The target is a DUF86 domain-containing protein from Sporomusaceae.

Target sequence: MVKRDVLERKLYQIEKSLRKIQVYTSMNYDEFISHPVARDVVEYNLFIIINCMIDIVNHIVADEELGEIDVLSDGFRILSDHGYWTKLQAAIYIKMVAFRNMIAHQYIDVDANVVYMILQEKLKDVETFKQQVIDKI

Starting minibinder sequence: QTFDEILEKALESDDDFDKVIEKLLEMIKEVKDNGGDPDEVRRLEAQLNQFLFLNFFSDDEEQ

Structure prediction before any mutation:
Amino acid sequence: MVKRDVLERKLYQIEKSLRKIQVYTSMNYDEFISHPVARDVVEYNLFIIINCMIDIVNHIVADEELGEIDVLSDGFRILSDHGYWTKLQAAIYIKMVAFRNMIAHQYIDVDANVVYMILQEKLKDVETFKQQVIDKI
Amino acid sequence: QTFDEILEKALESDDDFDKVIEKLLEMIKEVKDNGGDPDEVRRLEAQLNQFLFLNFFSDDEEQ
């Protein structure tokens, strides 16, 4: 049985970080790259969001004994096999993990266009992830 | 096994996308640690960023 309070705390953290970056979604690209803090705030909160997603997935896989995890993204594939989301949606989440890995390597600069594109195009996938987890717990 | 060869193989498969990104990051770190040309490091980083950007959208359009 998955511990509901742990998952709810992680989901709340995702919501909190989403609200922090929501204010930047109205910026066009030129505004975003010229802004003194927007990129750093968005990048940092995306990192928090994706780590929470990984934590949620790993807790579910472990508590439900659904398989072995070697790399951070394995849980997303395992949960797709168990009906949490489609293979297409799992691929989207796995690419978010790869983005998080680039941020974690502090000696690599992530291009502003990648950060901006995720802000504009992928927050809906984070909302979908949250709902899919809520529906299954 | 070269950076370009890893990129070409990764473009052919979605499996283990995050593992490919980690491998390429390690290769860039090795170039930096061995006193690599800063312009070459910047070029490799640009290729990695472009690869990530393109892969966010290419799977959504494939039939």

All structures here are generated by a model, and the effects on binding are predicted from their interfaces rather than measured.

## Mutant 1: position 57

The first mutant has arginine in place of the binder's Phe57, which rests against the target's Met117 and Glu121. It scores above the starting design, and the swap is carried forward. Arg57 forms a salt bridge with Glu121, so a positive side chain probably suits this acidic neighbor better than an aromatic ring does.

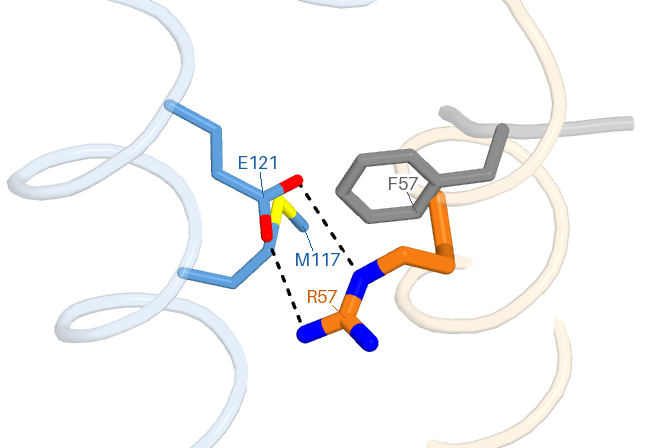
Arginine in place of Phe57 near Met117 and Glu121, with the old side chain gray, the new one orange and target residues blue. Dashes in these pictures mark polar contacts in a single prediction; the text counts only contacts that most of the models share.

## Mutant 2: positions 18 and 25

Glutamate goes in place of the binder's Asp18, and methionine in place of Leu25. Asp18 hydrogen-bonds to the target's Ser73 and touches Ile94 and Ala98, while Leu25 lies against Met102, His105 and Ile108.

Computed binding goes up, and both swaps are kept. The longer Glu18 hydrogen-bonds to the target's Asn101 and to both the side chain and backbone of Ser73, and it touches Val71 and Leu72. Met25 retains the leucine's packing and adds Asn101. Extra reach may help at either position.

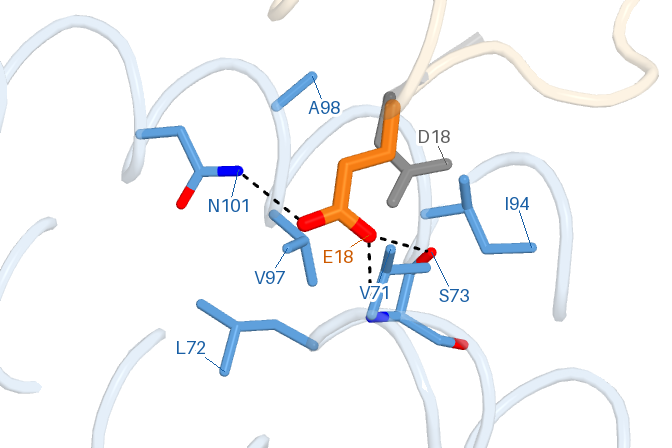
Glutamate in place of Asp18, with the target's Val71, Leu72, Ser73 and Asn101.

## Mutant 3: position 49

Here tyrosine stands in place of the binder's Asn49, which hydrogen-bonds to the target backbone at Asp109 and Asp111 and touches Val110. The swap is computed to be unfavorable and is dropped.

Tyr49 spreads onto the target's Met102, Ile108 and Val114 but loses the bond to Asp111, and the binder's Leu52 comes away from Met102 and Val114. The ring seems to displace existing packing while giving up a hydrogen bond.

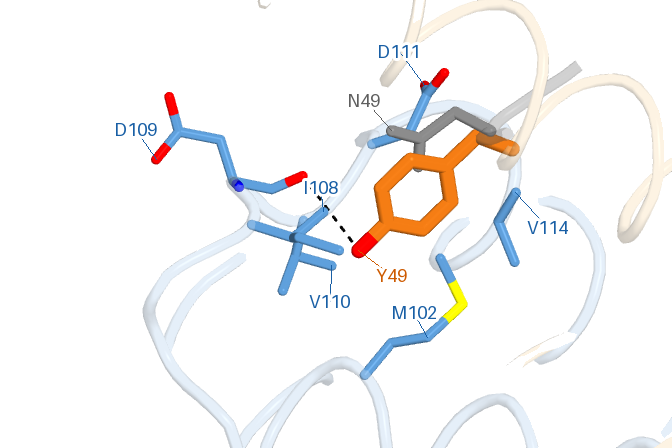
Tyrosine in place of Asn49, beside the target's Met102, Ile108 to Asp111, and Val114.

## Mutant 4: positions 18 and 25

This mutant has glutamine in place of the binder's Glu18, which bonds to the target's Ser73 and Asn101, and leucine in place of Met25, which covers Asn101, Met102, His105 and Ile108. It scores far below the best design so far.

The model finds no reliable binding position. Because the sequence differs from mutant 1 only at position 18, glutamine is the likely cause, suggesting that this site needs a carboxylate rather than a neutral amide.

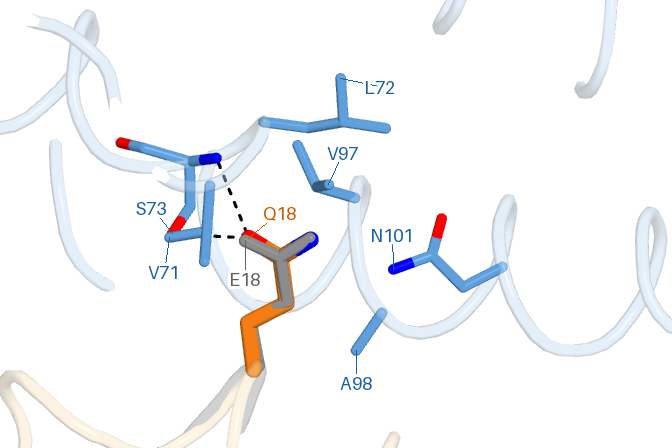
Glutamine in place of Glu18, near the target's Val71, Ser73 and Asn101.

## Mutant 5: positions 18 and 45

Lysine is tried in place of the binder's Glu18, the partner of the target's Ser73 and Asn101, with glutamine in place of Glu45, which sits near the like-charged target residue Asp109. The calculation strongly disfavors the pair.

No dependable complex emerges. Lysine cannot accept hydrogen bonds as glutamate does, which may outweigh any relief of repulsion at position 45, though the swaps are not tested separately.

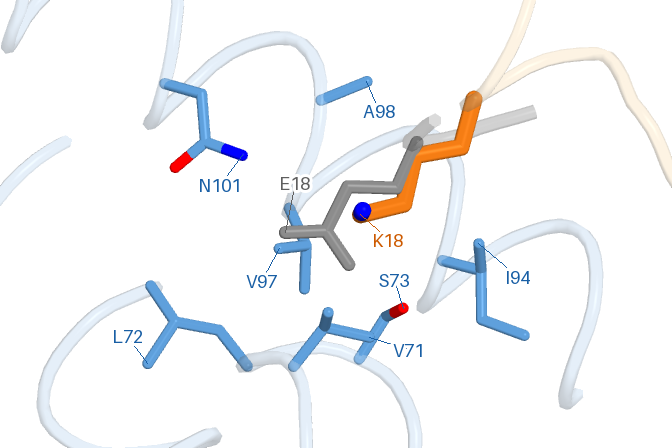
Lysine in place of Glu18, with the target's Leu72, Ser73 and Asn101.

## Mutant 6: position 49

With arginine in place of Asn49, the binder changes the residue that bonds to the target backbone at Asp109 and Asp111. This mutant is much less likely to bind, by the model, and its placement is uncertain. Although the nearby aspartates might seem to invite a positive charge, both arginine and tyrosine are probably too large for a site that fits a short amide.

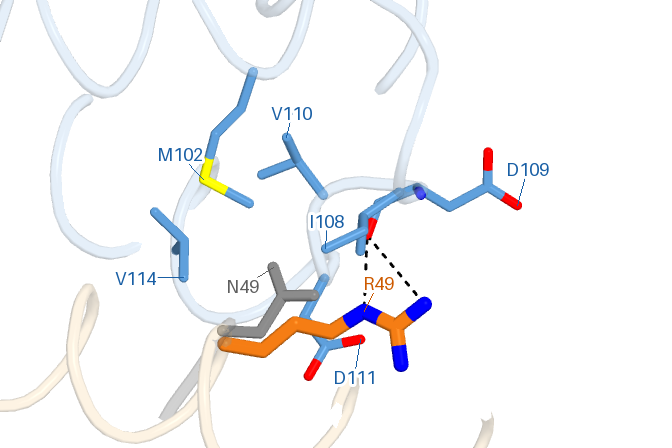
Arginine in place of Asn49, near the target's Asp109, Val110 and Asp111.

## Mutant 7: position 56

Glutamine goes in place of the binder's Phe56, whose ring sits among the target's Lys95, Met96, Met117, Ile118 and Lys122. Computed binding goes down, so phenylalanine stays.

Gln56 hydrogen-bonds to the backbone of Lys95 but no longer reaches Met96 or Ile118. The new polar contact apparently does not repay the loss of hydrophobic packing.

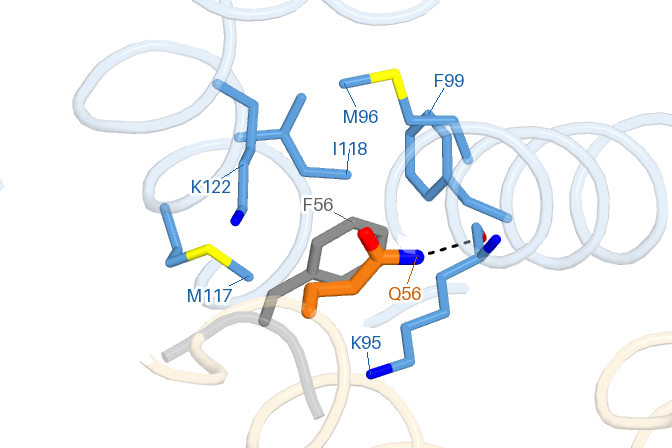
Glutamine in place of Phe56, among the target's Lys95, Met96, Met117, Ile118 and Lys122.

## Mutant 8: positions 25 and 62

The binder receives alanine in place of Met25, which packs against the target's Asn101, Met102, His105 and Ile108, and leucine in place of Glu62, which has no lasting target contact. The mutant scores below the best design so far.

Ala25 only grazes the target, and the binder's Ile28 loses contact with the target's Ile108. Leu62 picks up the target's Leu88, but the gap left at position 25 plausibly costs more.

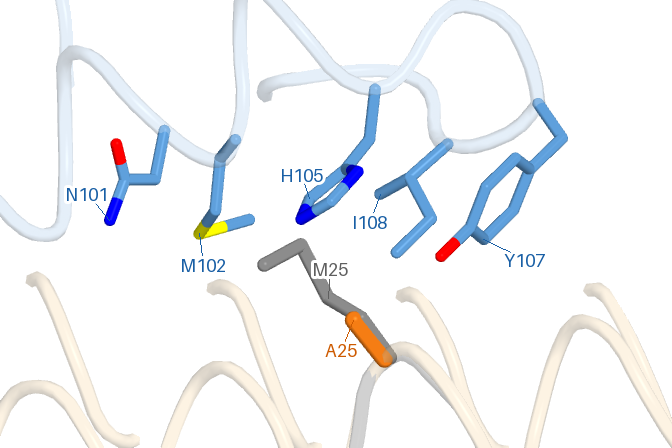
Alanine in place of Met25, facing the target's Met102, His105, Tyr107 and Ile108.

## Mutant 9: position 63

Alanine is put in place of Gln63, the binder's terminal residue, which makes no consistent contact with the target. Computed binding is essentially unchanged, and the swap is not kept. Ala63 also stays clear of the target, which probably explains the indifference.

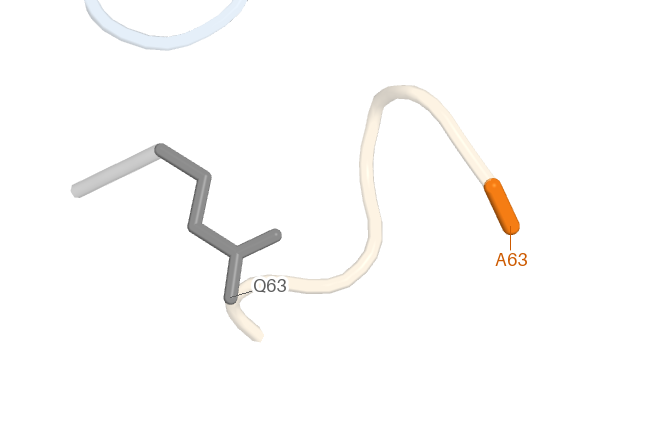
Alanine in place of Gln63, with the old binder laid onto the new pose and no target residue close enough to draw.

## Mutant 10: positions 17 and 55

This mutant carries threonine in place of the binder's Phe17, which touches the target's Lys95 and Ala98, and isoleucine in place of Asn55, which touches Lys95 and bonds to it through the binder backbone. It scores level with the best design so far, and neither swap is adopted.

Thr17 merely brushes the target, while Ile55 preserves the contacts with Lys95, as a backbone bond needs no particular side chain. Either the ring at position 17 contributes little or the swaps offset each other.

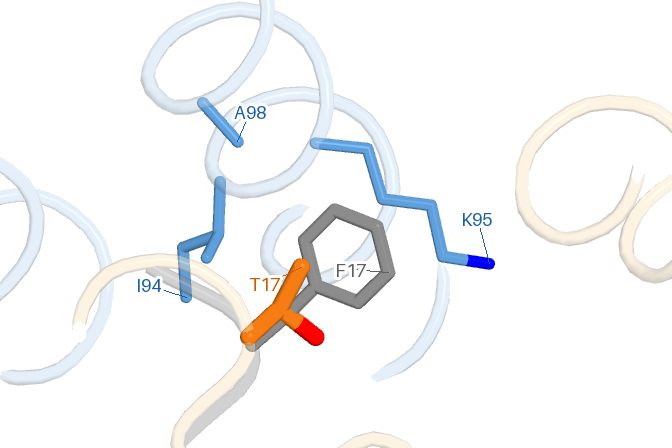
Threonine in place of Phe17, near the target's Ile94, Lys95 and Ala98.

## Mutant 11: positions 26 and 63

Aspartate goes in place of the binder's Glu26, which skims the target's Tyr107, and glutamate in place of Gln63, which has no regular partner. The calculation shows no clear preference, so the earlier residues remain. Asp26 is just as marginal and Glu63 makes no stable contact, suggesting that both lie outside the main interface.

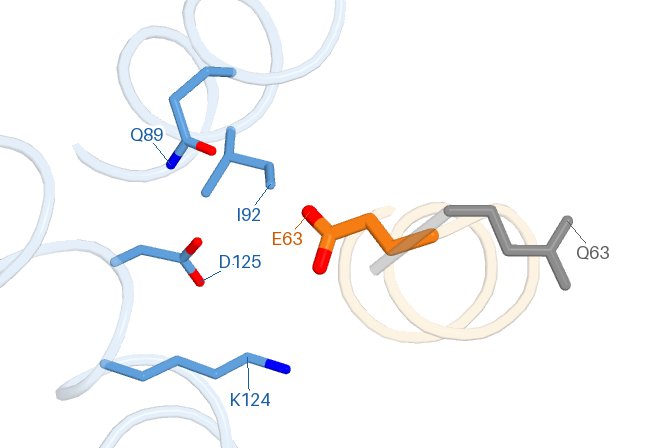
Glutamate in place of Gln63, with the target's Gln89, Ile92, Lys124 and Asp125.

## Mutant 12: positions 25 and 55

Tryptophan is introduced in place of both Met25 and Asn55 of the binder. Met25 lies against the target's Asn101, Met102, His105 and Ile108, and Asn55 against Lys95. Computed binding drops sharply.

The model cannot dock this mutant with confidence. A bulky, rigid ring at either site could hold the binder's helices off the target, but which one matters is unresolved.

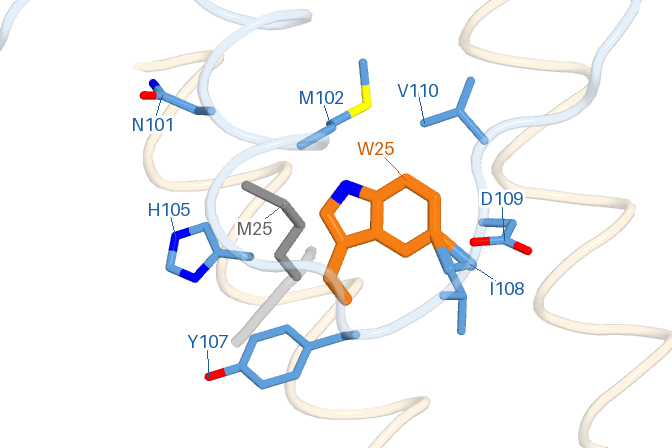
Tryptophan in place of Met25, near the target's Met102, His105, Tyr107 and Ile108.

## Mutant 13: positions 52 and 62

Here the binder has aspartate in place of Leu52, which sits against the target's Phe99, Met102 and Val114, and serine in place of Glu62, which has no settled contact. The pair is computed to be highly unfavorable, and no convincing complex results. Asp52 is the likelier cause, since burying a charge among hydrophobic side chains strips it of water without supplying a partner.

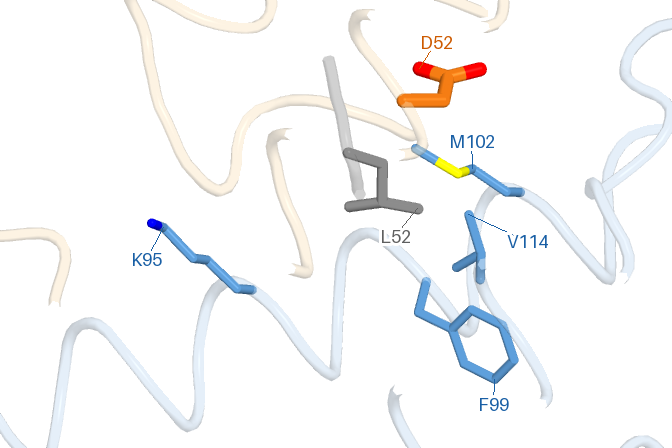
Aspartate in place of Leu52, facing the target's Phe99, Met102 and Val114.

## Mutant 14: positions 14 and 60

Proline goes in place of the binder's loop residue Asp14, and arginine in place of Asp60. Neither aspartate holds a contact with the target. The calculation favors this mutant, which becomes the best design so far.

Pro14 lightly touches the target's Ala91 and Ile94, and Arg60 has no steady partner in this structure, so the contacts explain little. Proline may stiffen the loop, or the acidic binder may benefit from carrying less negative charge.

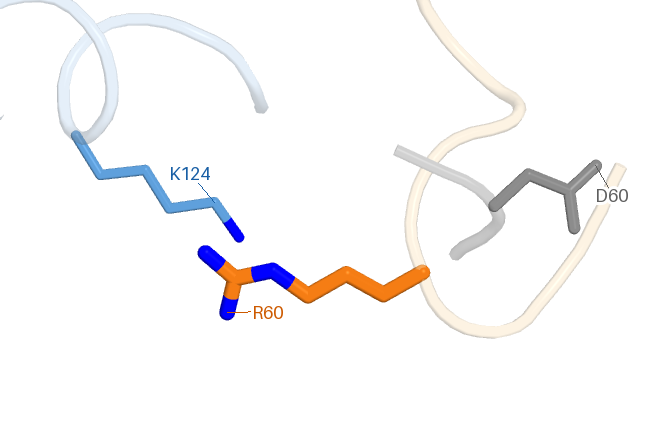
Arginine in place of Asp60, with the target's Lys124.

## Mutant 15: position 18

Isoleucine stands in place of the binder's Glu18, which bonds to the target's Leu72 backbone, Ser73 and Asn101. The mutant scores far below the best design so far.

Ile18 settles against the target's Ile94, Val97 and Ala98, but all the hydrogen bonds at this position disappear, and the binder's Lys19 loses the target's Val71. Together with glutamine and lysine, this points to an acidic side chain as the anchor here.

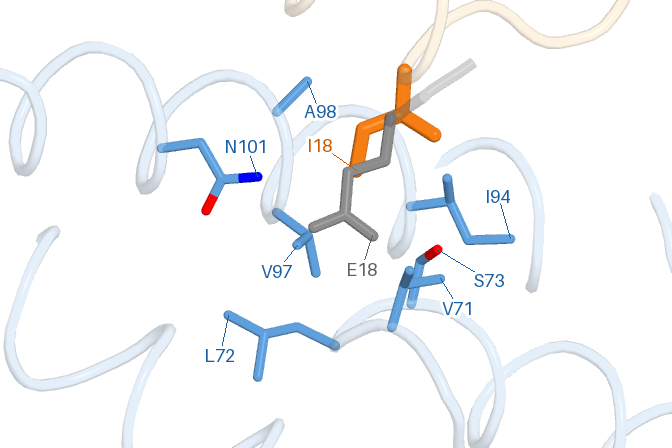
Isoleucine in place of Glu18, among the target's Ser73, Ile94, Val97, Ala98 and Asn101.

## Mutant 16: positions 45 and 53

The binder gets tyrosine in place of Glu45, which just reaches the target's Tyr107, Ile108 and Asp109, and isoleucine in place of Phe53, which lies on Asn113 and Met117. By the model, this mutant is far less likely to bind.

Tyr45 hydrogen-bonds to the target's Gln106, and Ile53 trades Met117 for Val114. Meanwhile the binder's Met25, Lys32 and Asn49 lose contacts with the target's Ile108, Tyr107 and Val110, respectively. A disturbed fit along that target loop may explain the decline, though neither swap can be singled out.

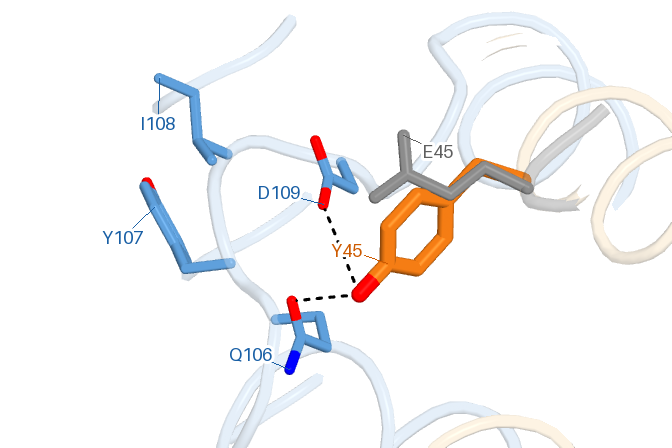
Tyrosine in place of Glu45, beside the target's Gln106 to Asp109.

## Mutant 17: positions 26 and 60

Glutamine is tried in place of the binder's Glu26, at the fringe of the target's Tyr107, with lysine in place of Arg60, which has no fixed partner. Computed binding holds about steady, and the swaps are left out. Gln26 remains peripheral and Lys60 only grazes the target's Lys122, so either positive residue appears acceptable at position 60.

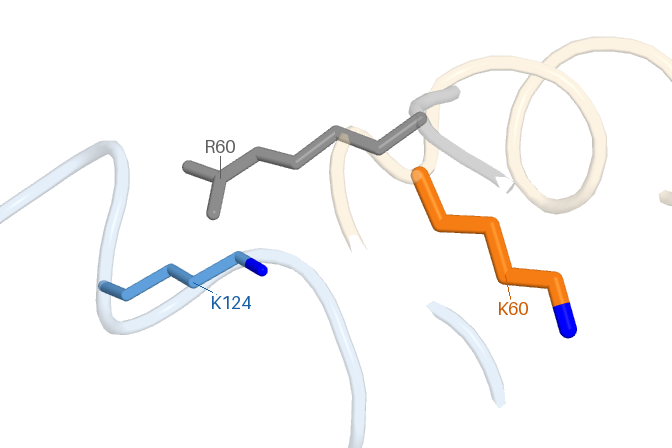
Lysine in place of Arg60, with the target's Lys124.

## Mutant 18: position 15

Methionine goes in place of the binder's loop residue Asp15, which leans on the target's Arg77. The swap is computed to be favorable and is carried forward.

Met15 keeps the contact with Arg77 and extends across the target's Ala90, Ala91 and Ile94. Its flexible, nonpolar chain likely gains by covering a hydrophobic patch that aspartate leaves exposed.

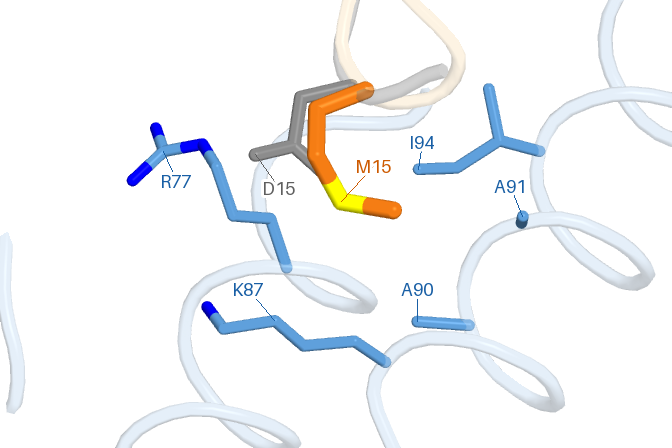
Methionine in place of Asp15, with the target's Arg77, Ala90, Ala91 and Ile94.

## Mutant 19: positions 21 and 52

This mutant has valine in place of the binder's Ile21, which touches the target's Ala98 and Met102, and methionine in place of Leu52, which touches Met102 and Val114. It scores about the same as the best design so far and is not adopted.

Val21 loses Met102, while Met52 adds the target's Ala98 and Phe99. The longer residue may fill space that the shorter one vacates.

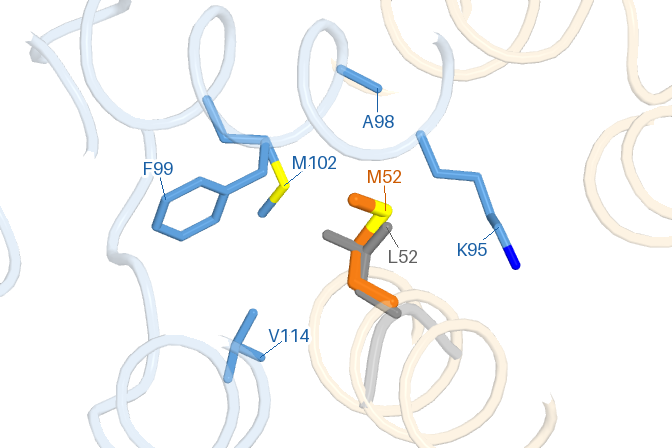
Methionine in place of Leu52, among the target's Ala98, Phe99, Met102 and Val114.

## The final design

Mutant 18 is the best overall, scoring far above the start with a confidently predicted interface. It carries Pro14, Met15, Glu18, Met25, Arg57 and Arg60. In its final structure, Arg60 makes the salt bridge with the target's Glu121, while Arg57 rests on Met117.

Final sequence: QTFDEILEKALESPMDFEKVIEKLMEMIKEVKDNGGDPDEVRRLEAQLNQFLFLNFRSDREEQ

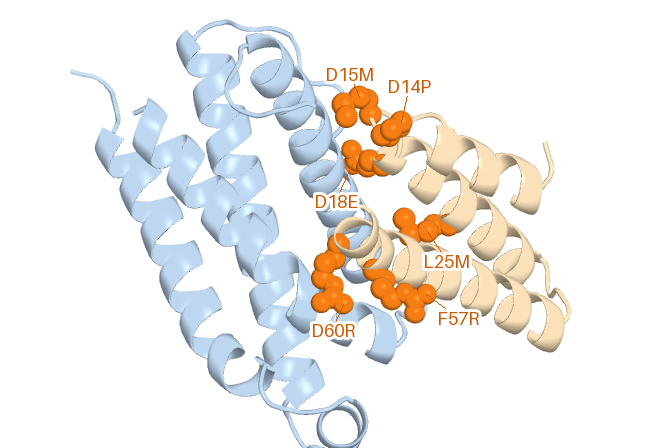
The final complex, with the target pale blue, the binder pale orange and the side chains that differ from the start as orange spheres.

## What the target wants

The predictions favor polar anchors alongside a hydrophobic center. Binder position 18 needs an acid, with glutamate reaching the target's Ser73 and Asn101, and position 49 is best left as asparagine, bonded to the target backbone at Asp109 and Asp111.

For packing, they favor methionine at binder position 15 over the target's Ala90, Ala91 and Ile94, and phenylalanine at 56 against Met96 and Ile118. Medium-sized hydrophobic residues suit binder positions 21, 25 and 52 around the target's Met102. Positive charge near the target's Glu121 is favored at binder position 57 and possibly 60, whereas positions 26 and 63 appear tolerant.

The predictions argue against a neutral or positive residue at binder position 18, a large one at 49, and glutamine at 56. On the weaker evidence of paired swaps, they also discourage alanine or tryptophan at 25, aspartate at 52, and tyrosine at 45 combined with isoleucine at 53.